# Tuning a minibinder against a TonB-like protein

The target was a TonB-like protein from Gallaecimonas pentaromativorans.

Target sequence: MKRILLPALLALAGCSEQPEPQACQGLAACAAQMQQRVVSHADWVCHPELAQYLVVVTVRLDRQGQALGLGVSHSSGNSMVDNQSLEAVQQSLPLYEVSSLSDADFAEASEINFTFAGLDR

Starting binder: GYLIVFMDFGSSDDLLEKLARILKAIKKKIIDGEYGEEYDEVMEEYEKFKEENEDEEDYINSPEYDKLIKKIILLMRKFRIDKYFFAFALKLLQ

The two are predicted to dock like this:
Amino acid sequence: MKRILLPALLALAGCSEQPEPQACQGLAACAAQMQQRVVSHADWVCHPELAQYLVVVTVRLDRQGQALGLGVSHSSGNSMVDNQSLEAVQQSLPLYEVSSLSDADFAEASEINFTFAGLDR
Amino acid sequence: GYLIVFMDFGSSDDLLEKLARILKAIKKKIIDGEYGEEYDEVMEEYEKFKEENEDEEDYINSPEYDKLIKKIILLMRKFRIDKYFFAFALKLLQ
């Protein structure tokens, strides 16, 4: 019983490795940590045919990192790509790192734009 | 292909200023004219876009904006300004 549950969960983890939680100090370190978590939920990294599109997802945050507003601010023209990008940000919420920022740094980080860009090579 | 996730702060009202800061940071990385022609072309396209669109409320939804951003992202990569998970546009404004 216990062994079956554990292997099944690991077998579903395909293209991403779950990042370890870390304390962050300052705007740059906290931004990098938040970005890493959003990237870890970007499933279309596993679907290279979708990587050629560009999407901007914008999130407005409260002091605890919960979304006050979340949406696609620049559509790729492909609803699947737009929804996947939106979902990657949704699954990263709360962006709790903002709660450790100074009031000045939080004011800067209270609205975040995530640009998901695929490049064709 | 591959995926780049670029993260920046602030409202969309500041996007043209953010792009100008990114282009300034790229210029600092150009040495002795290497890639200088490509930079000059992108800079000219940026200036034209800004002049034609800075008064538009929804310029970020235009196809011209999409093309410009991708060219700027390609420059950031060529000069190794972006990272795997995070673009350092805000840090390069120092």

Nothing was measured in a lab: every structure and outcome here is a computed prediction.

## Mutant 1

The binder received histidine in place of Leu3 and isoleucine in place of Val5, both on its strand. The starting design had no reliable pose from which to read contacts. The predicted verdict was inconsequential. Placement remained uncertain, and the starting design stayed the running best.

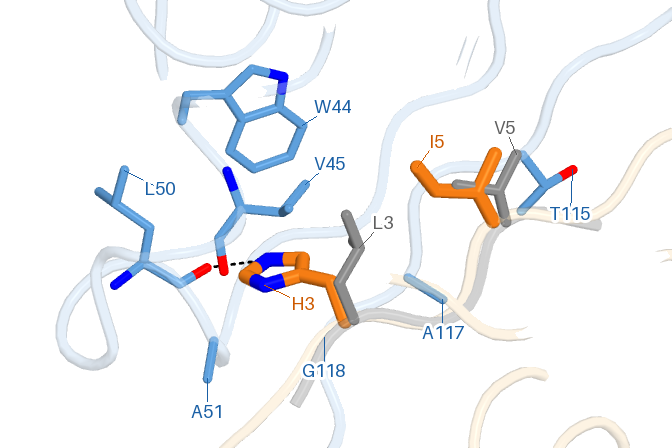
Histidine in place of Leu3 and isoleucine in place of Val5 (old side chains gray, new orange), with target residues including Trp44, Thr115 and Ala117 in blue. Only one of the repeated predictions is pictured each time, with dashes for its possible hydrogen bonds; the description keeps to bonds found in a majority of the models.

## Mutant 2

The still unplaced binder took proline in place of Ser12, in a loop, and tyrosine in place of Phe86, in helix 4. With these substitutions, it was predicted to grip the target far better, and it became the running best. Pro12 rested against target Thr58 and Ser73, while Tyr86 made no lasting contact. Proline may have stiffened the loop beside the strand, though neither substitution was tested alone.

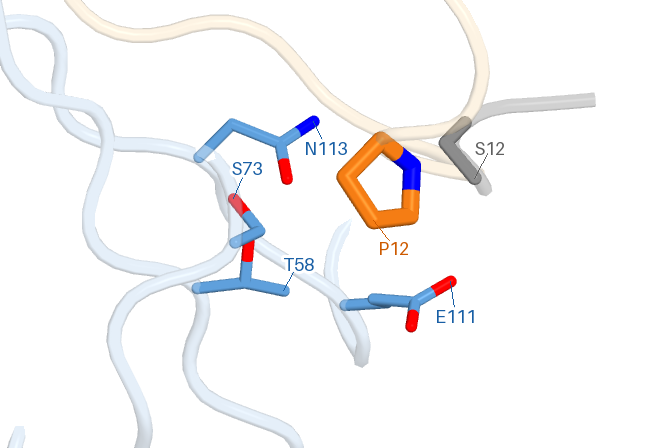
Proline in place of Ser12, with target Thr58, Ser73, Glu111 and Asn113.

## Mutant 3

Phenylalanine went in place of Met7, which lay against target Ala31, Met34, Gln35, Ile112 and Phe114, and lysine in place of Gln94, which met target Glu108. The pair weakened predicted binding. Phe7 lost target Met34, Lys94 only grazed Glu108, and binder Tyr2 and Leu74 let go of target Leu119. A rigid ring may fit between the target's helix and strand less well than flexible methionine.

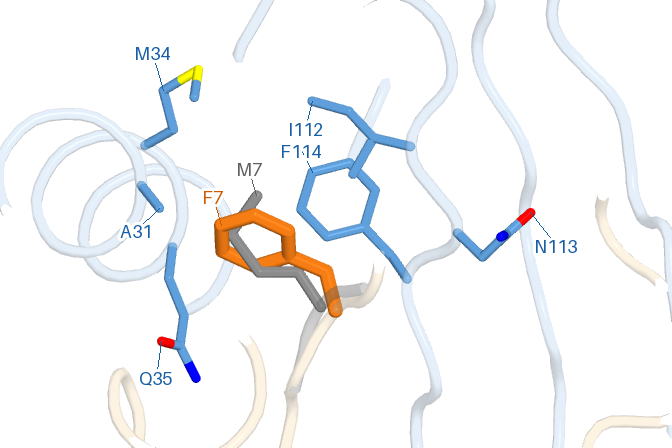
Phenylalanine in place of Met7, with target Ala31, Met34, Ile112 and Phe114.

## Mutant 4

This mutant had phenylalanine in place of Leu3, which contacted target Phe116 and Ala117, and arginine in place of Lys83, which brushed target Gln35 from helix 4. If the binder took on both, its engagement was expected to be impaired. Phe3 met target Val45 instead and Arg83 had no steady partner, although binder Ala87 gained target Gln35. Losing that contact with the target's strand may have outweighed the gains.

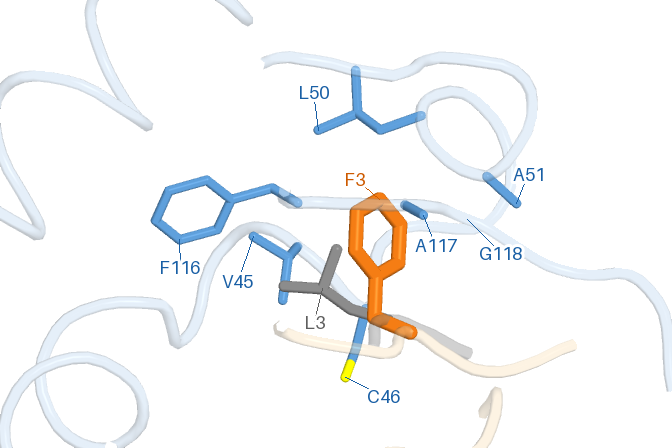
Phenylalanine in place of Leu3, with target Val45, Phe116 and Ala117.

## Mutant 5

Alanine went in place of Pro12, which touched target Thr58 and Ser73, and lysine in place of Leu74, which met target Leu119 from helix 3. The computed verdict was strongly detrimental. No reliable pose remained, perhaps because the loop loosened or a charge replaced a hydrophobic contact.

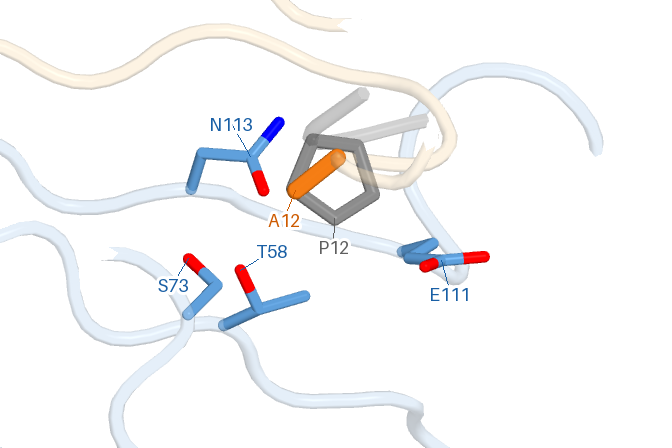
Alanine in place of Pro12, with target Thr58 and Ser73.

## Mutant 6

The binder took asparagine in place of Asp8, which hydrogen-bonded to target Asn113 through backbone and side chain, and glutamate in place of Lys83, which grazed target Gln35. With these, its modelled grip was far worse. It could no longer be placed confidently, so contacts cannot tell which change of charge, if either, mattered.

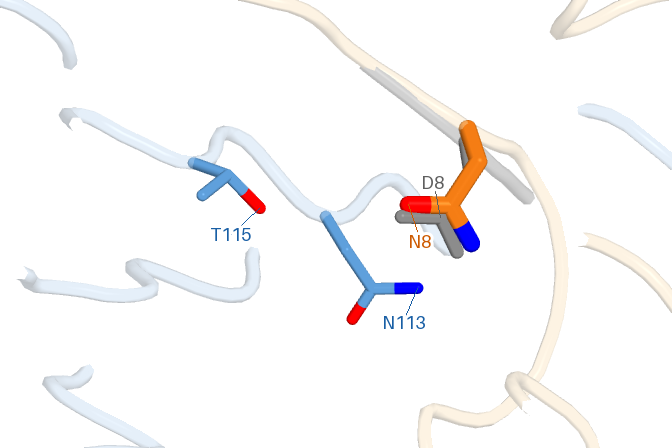
Asparagine in place of Asp8, with target Asn113 and Thr115.

## Mutant 7

Asparagine went in place of Ser11, a loop residue lightly touching target Glu111 and Asn113, and glutamate in place of Phe88, which brushed target Ala28. Together they greatly weakened predicted binding. Asn11 grazed only Glu111, Glu88 had no steady partner, and binder Tyr65 lost target His74. Trading an aromatic ring for a charge may have disturbed the packing of binder helix 4.

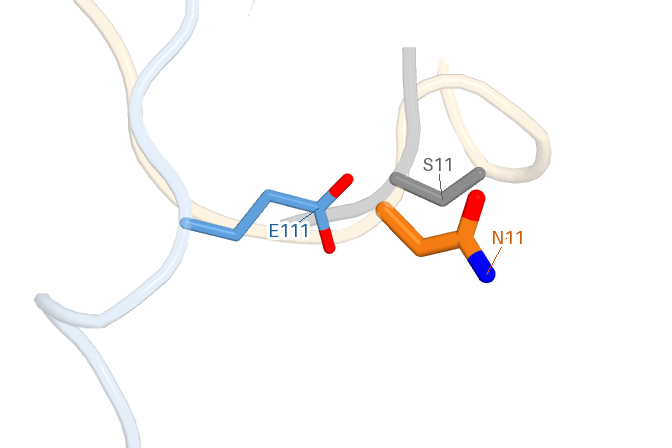
Asparagine in place of Ser11, with target Glu111.

## Mutant 8

This mutant carried phenylalanine in place of Leu15, which met target Thr115 from helix 1, and valine in place of Ile73, which skimmed target Ala117 from helix 3. Taking these on was predicted to impair engagement. Phe15 kept Thr115, Val73 lost its light contact, and binder Ala89 gained target Val39. These small differences do not clearly explain the decline.

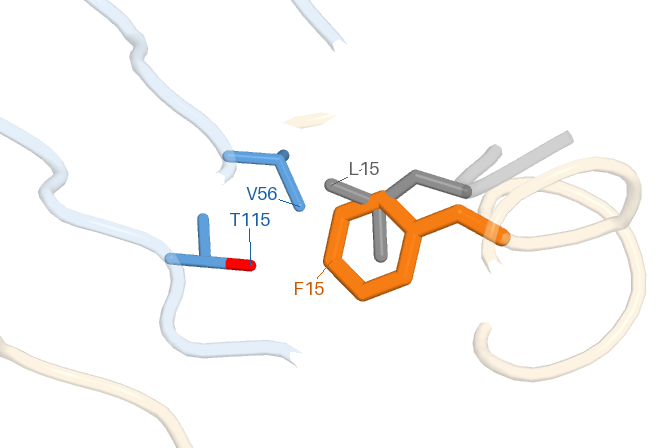
Phenylalanine in place of Leu15, with target Val56 and Thr115.

## Mutant 9

Serine went in place of Val5, which lay against target Val39 and Phe116 and hydrogen-bonded through its backbone to Gln35. With it came tryptophan in place of Phe88, which grazed target Ala28. The predicted verdict was strongly detrimental. Ser5 added hydrogen bonds to target Gln35 and the Thr115 backbone but lost Val39, while Trp88 brushed Gln35. The pose shifted, and binder Tyr2 and Lys70 left target Leu119. Extra hydrogen bonds apparently could not offset the lost hydrophobic packing.

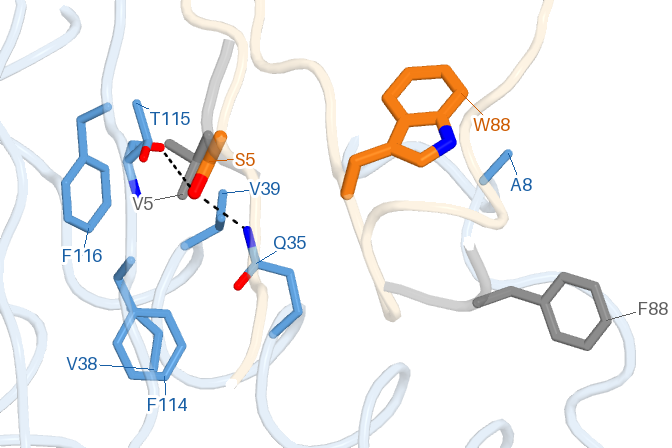
Serine in place of Val5 and tryptophan in place of Phe88, with target Gln35, Val39, Thr115 and Phe116.

## Mutant 10

The binder received arginine in place of Leu3, tyrosine in place of Leu15 and isoleucine in place of Leu74. On the target, the first leucine had touched Phe116 and Ala117, the second Thr115 and the third Leu119. With all three substitutions, its predicted grip was far worse. No trustworthy pose emerged. Arginine's charge may suit that nonpolar patch poorly, but its effect was not isolated.

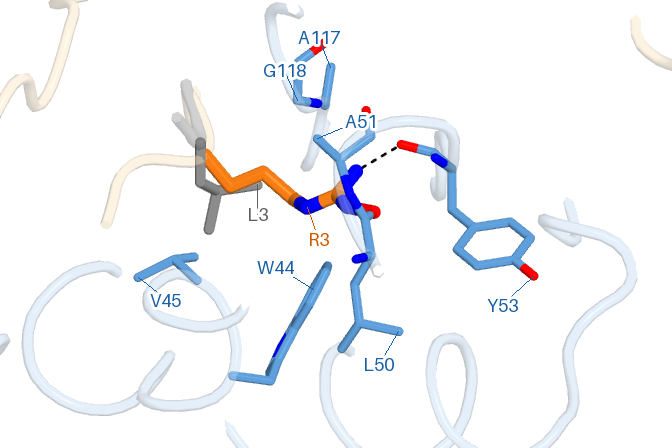
Arginine in place of Leu3, with target Trp44, Val45 and Ala117.

## Mutant 11

The binder's strand took isoleucine in place of both Val5 and Met7, and aspartate in place of Phe9. Val5 had touched target Val39 and Phe116, Met7 the patch around target Met34 and Phe114, and Phe9 target Leu27, Glu108, Ala109 and Ile112. The combination sharply weakened modelled binding and left the pose uncertain. Aspartate plausibly removed hydrophobic cover while bringing a like charge near target Glu108.

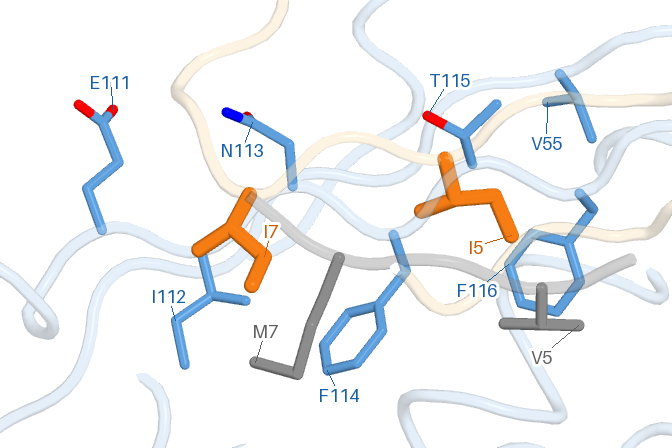
Isoleucine in place of Met7 and Val5, laid onto the earlier design's pose, with target Ile112, Phe114 and Phe116.

## Mutant 12

Glutamine went in place of Tyr2, which paired backbones with target Leu119 and touched it, Asp120 and Arg121. Alongside came isoleucine in place of Leu3, beside target Phe116 and Ala117, and histidine in place of Phe9, in the patch around target Leu27 and Ile112. If the binder adopted these, its engagement was expected to be severely impaired. No dependable pose survived, possibly because two aromatic contacts became smaller and more polar.

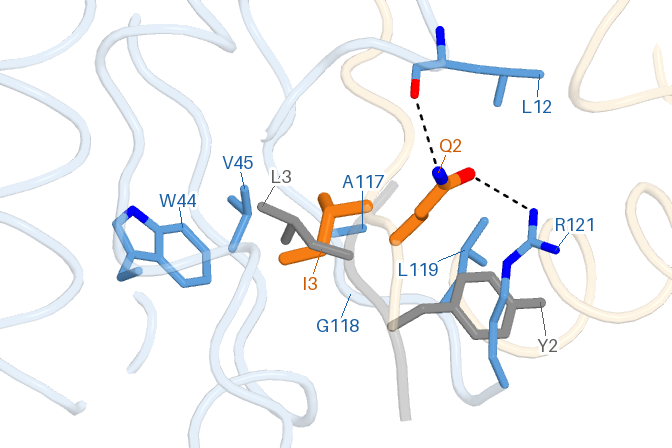
Isoleucine in place of Leu3 and glutamine in place of Tyr2, with target Trp44, Ala117, Leu119 and Arg121.

## Mutant 13

This mutant had tyrosine in place of Pro12, which rested on target Thr58 and Ser73, and histidine in place of Lys83, which skimmed target Gln35. The computed verdict was heavily detrimental. Neither new residue held a contact. Binder Tyr84 gained target Ala28, but binder Tyr2 and Tyr65 lost target Leu119 and His74, respectively. As with alanine, losing proline's constraint on the loop may have been costly.

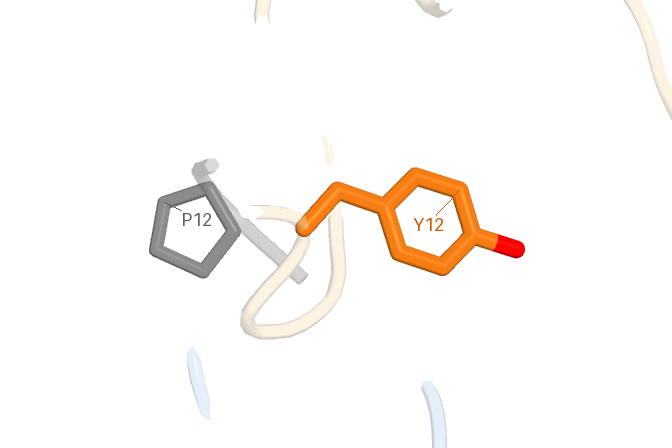
Tyrosine in place of Pro12, with the old binder laid onto the new pose and no target residue close enough to draw.

## Mutant 14

Isoleucine went in place of both Lys70 and Leu90. From helix 3, Lys70 had hydrogen-bonded to the backbones of target Gln52 and Gly118 and touched Leu54 and Leu119; from helix 4, Leu90 had grazed target Glu108. With this pair, the binder was predicted to grip better, and it became the running best. Ile70 lay against target Gln52, while Ile90 had no steady partner. Binder Pro12 gained target Asn113, and binder Tyr86 now touched target Leu27 and hydrogen-bonded to Glu108. The benefit may have been indirect, through resettled helices.

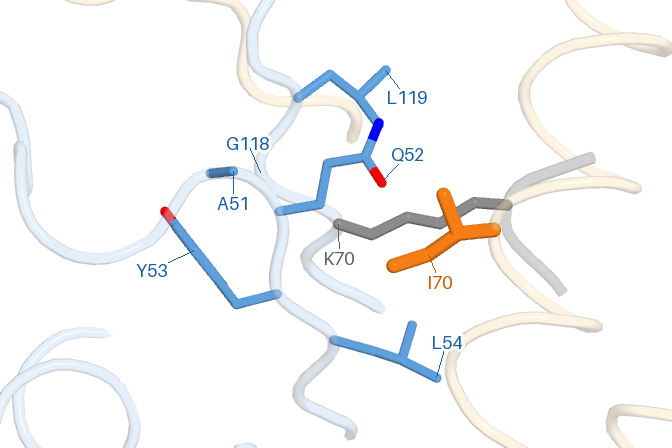
Isoleucine in place of Lys70, with target Gln52, Leu54, Gly118 and Leu119.

## Mutant 15

The binder took phenylalanine in place of Gly1, which brushed target Leu119 and Asp120, and leucine in place of Met7, which touched target Ala31, Gln35, Ile112 and Phe114. These greatly weakened predicted binding. Phe1 spread onto target Cys46, Tyr53 and Gly118 through Asp120, and Leu7 kept its neighbours but lost a backbone hydrogen bond to target Gln35. Binder Leu3 gained target Ala42, while binder Pro12 and Tyr86 lost their recent gains. New packing at one end may have unsettled the other.

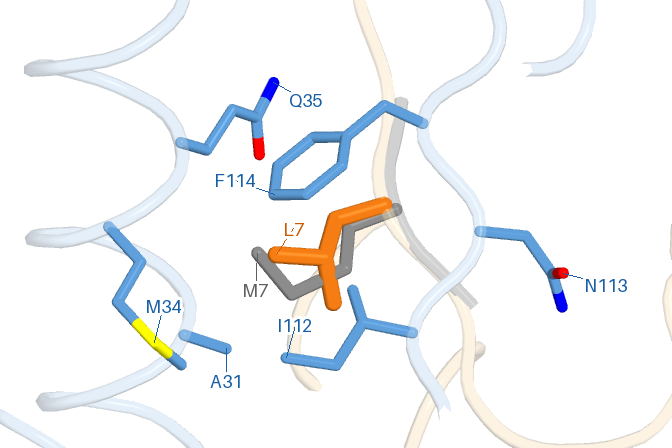
Leucine in place of Met7, with target Ala31, Gln35, Ile112 and Phe114.

## Mutant 16

Glutamate went in place of Asp8, the hydrogen-bonding partner of target Asn113, and methionine in place of Phe9, which covered target Leu27, Glu108, Ala109 and Ile112. Taking on both was expected to impair engagement badly. The pose became unreliable, suggesting that side-chain length or shape mattered here even when charge and hydrophobicity were retained.

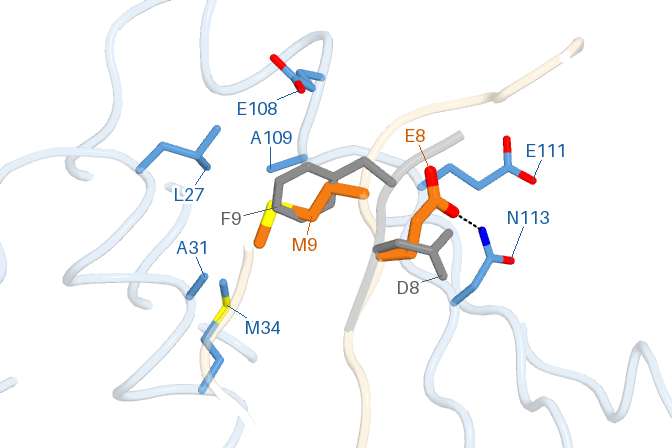
Methionine in place of Phe9 and glutamate in place of Asp8, with target Leu27, Glu108, Ala109 and Asn113.

## Mutant 17

This mutant combined proline in place of Leu3, leucine in place of Val5 and leucine in place of Ile73. Leu3 had by now been touching target Trp44 and Phe116, Val5 target Val39 and Phe116, and Ile73, faintly, target Ala117. The predicted verdict was beneficial, making this the running best.

Pro3 met target Trp44 and Leu119, Leu5 added packing against target Gln35, Val38 and Phe114, and Leu73 skimmed target Leu54, Thr115 and Ala117. Binder Ile70 gained target Leu54, and binder Phe85 reached target Leu27 and Ala28. Binder Tyr86 left Leu27, and binder Tyr2 lost its backbone bond to target Leu119. The longer Leu5 may have filled its hydrophobic site better, though it was never tested alone.

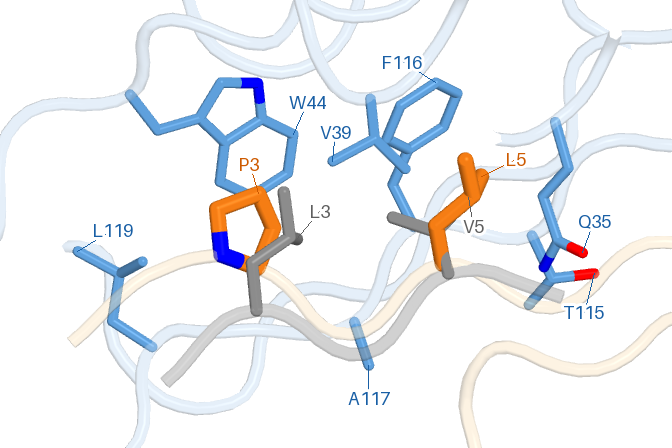
Leucine in place of Val5 and proline in place of Leu3, with target Gln35, Val39, Trp44 and Phe116.

## Mutant 18

Proline went in place of Tyr2, now only grazing target Leu119 and Asp120, and leucine in place of Phe6, which paired backbones with target Thr115. With these, the binder's modelled grip was worse. Pro2 had no lasting contact, Leu6 kept the pairing and also leaned on Thr115, and binder Phe85 lost target Ala28. The contacts offer no clear explanation.

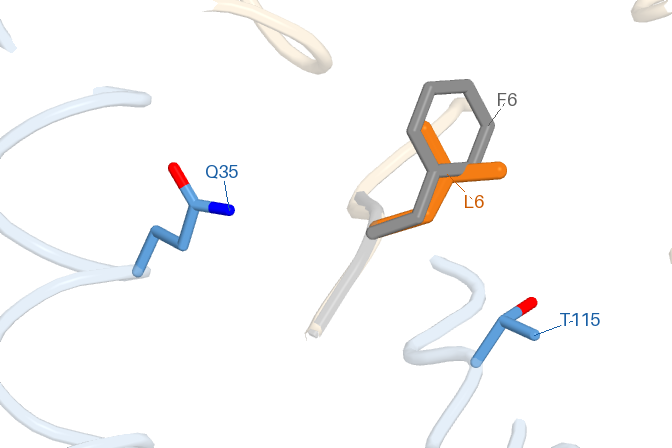
Leucine in place of Phe6, with target Gln35 and Thr115.

## Mutant 19

The binder received threonine in place of Asp8, which hydrogen-bonded to target Asn113, and valine in place of Lys50, a helix 2 residue with no steady target contact. The pair strengthened predicted binding and was carried forward. Thr8 kept the hydrogen bonds to Asn113 and added another through its backbone. Binder Tyr2 gained target Val39 and Ala42, and binder Pro3 also reached Ala42. Binder Leu5 lost its backbone bond to target Gln35, and binder Phe85 left target Leu27 and Ala28. Threonine favors strands and may have steadied the pairing, though Val50 could have contributed.

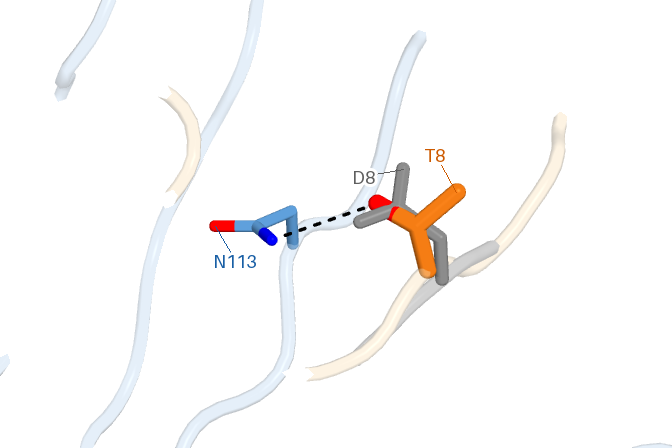
Threonine in place of Asp8, with target Asn113.

## What this target wants from a binder

Mutant 19 was the overall best, predicted to bind far better than the starting design. It carried the substitutions of mutants 2, 14, 17 and 19.

Final binder: GYPILFMTFGSPDDLLEKLARILKAIKKKIIDGEYGEEYDEVMEEYEKFVEENEDEEDYINSPEYDKLIIKILLLMRKFRIDKYFYAFAIKLLQ

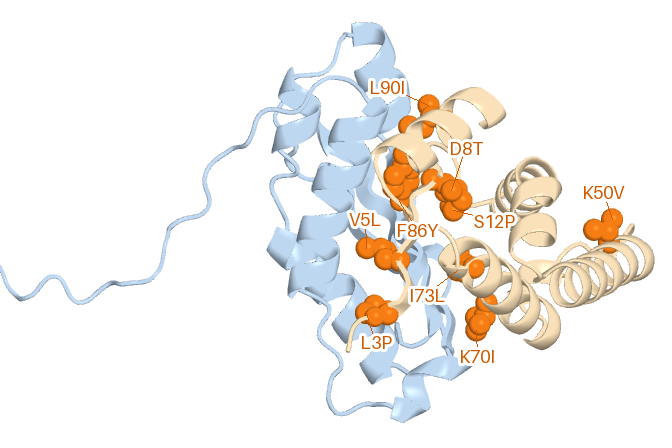
The whole final complex, with the target pale blue, the binder pale orange and side chains that differ from the start as orange spheres.

The predictions favored a binder strand running alongside the target's, with the backbones of binder Ile4, Phe6, Thr8 and Gly10 bonded to target Ala117, Thr115, Asn113 and Glu111. Between these, they favored well-fitted hydrophobic side chains: Pro3 against target Trp44 and Phe116, Leu5 against target Val38, Val39 and Phe114, flexible Met7 by target Met34, and aromatic Phe9 by target Leu27 and Ile112. Small, polar threonine at binder position 8 and rigid proline at 12 completed that stretch.

The binder's helices flanked the strand. Its Tyr65, Asp66, Ile69 and Ile70 gathered around target Leu54, with Asp66 hydrogen-bonding to target His74. Its Tyr86 and Ile90 covered the target helix from Leu27 to Gln35, and its Gln94 bonded to target Glu108.

The predictions disfavored mutants that replaced binder Met7, Phe9, Pro12 or Lys83, put serine at position 5, or brought charge to positions 3, 74 or 88. Because substitutions always came in groups, these preferences remain inferences. Overall, the predictions favored preserving the paired strand and refining its hydrophobic fit over simply adding bulk or hydrogen bonds.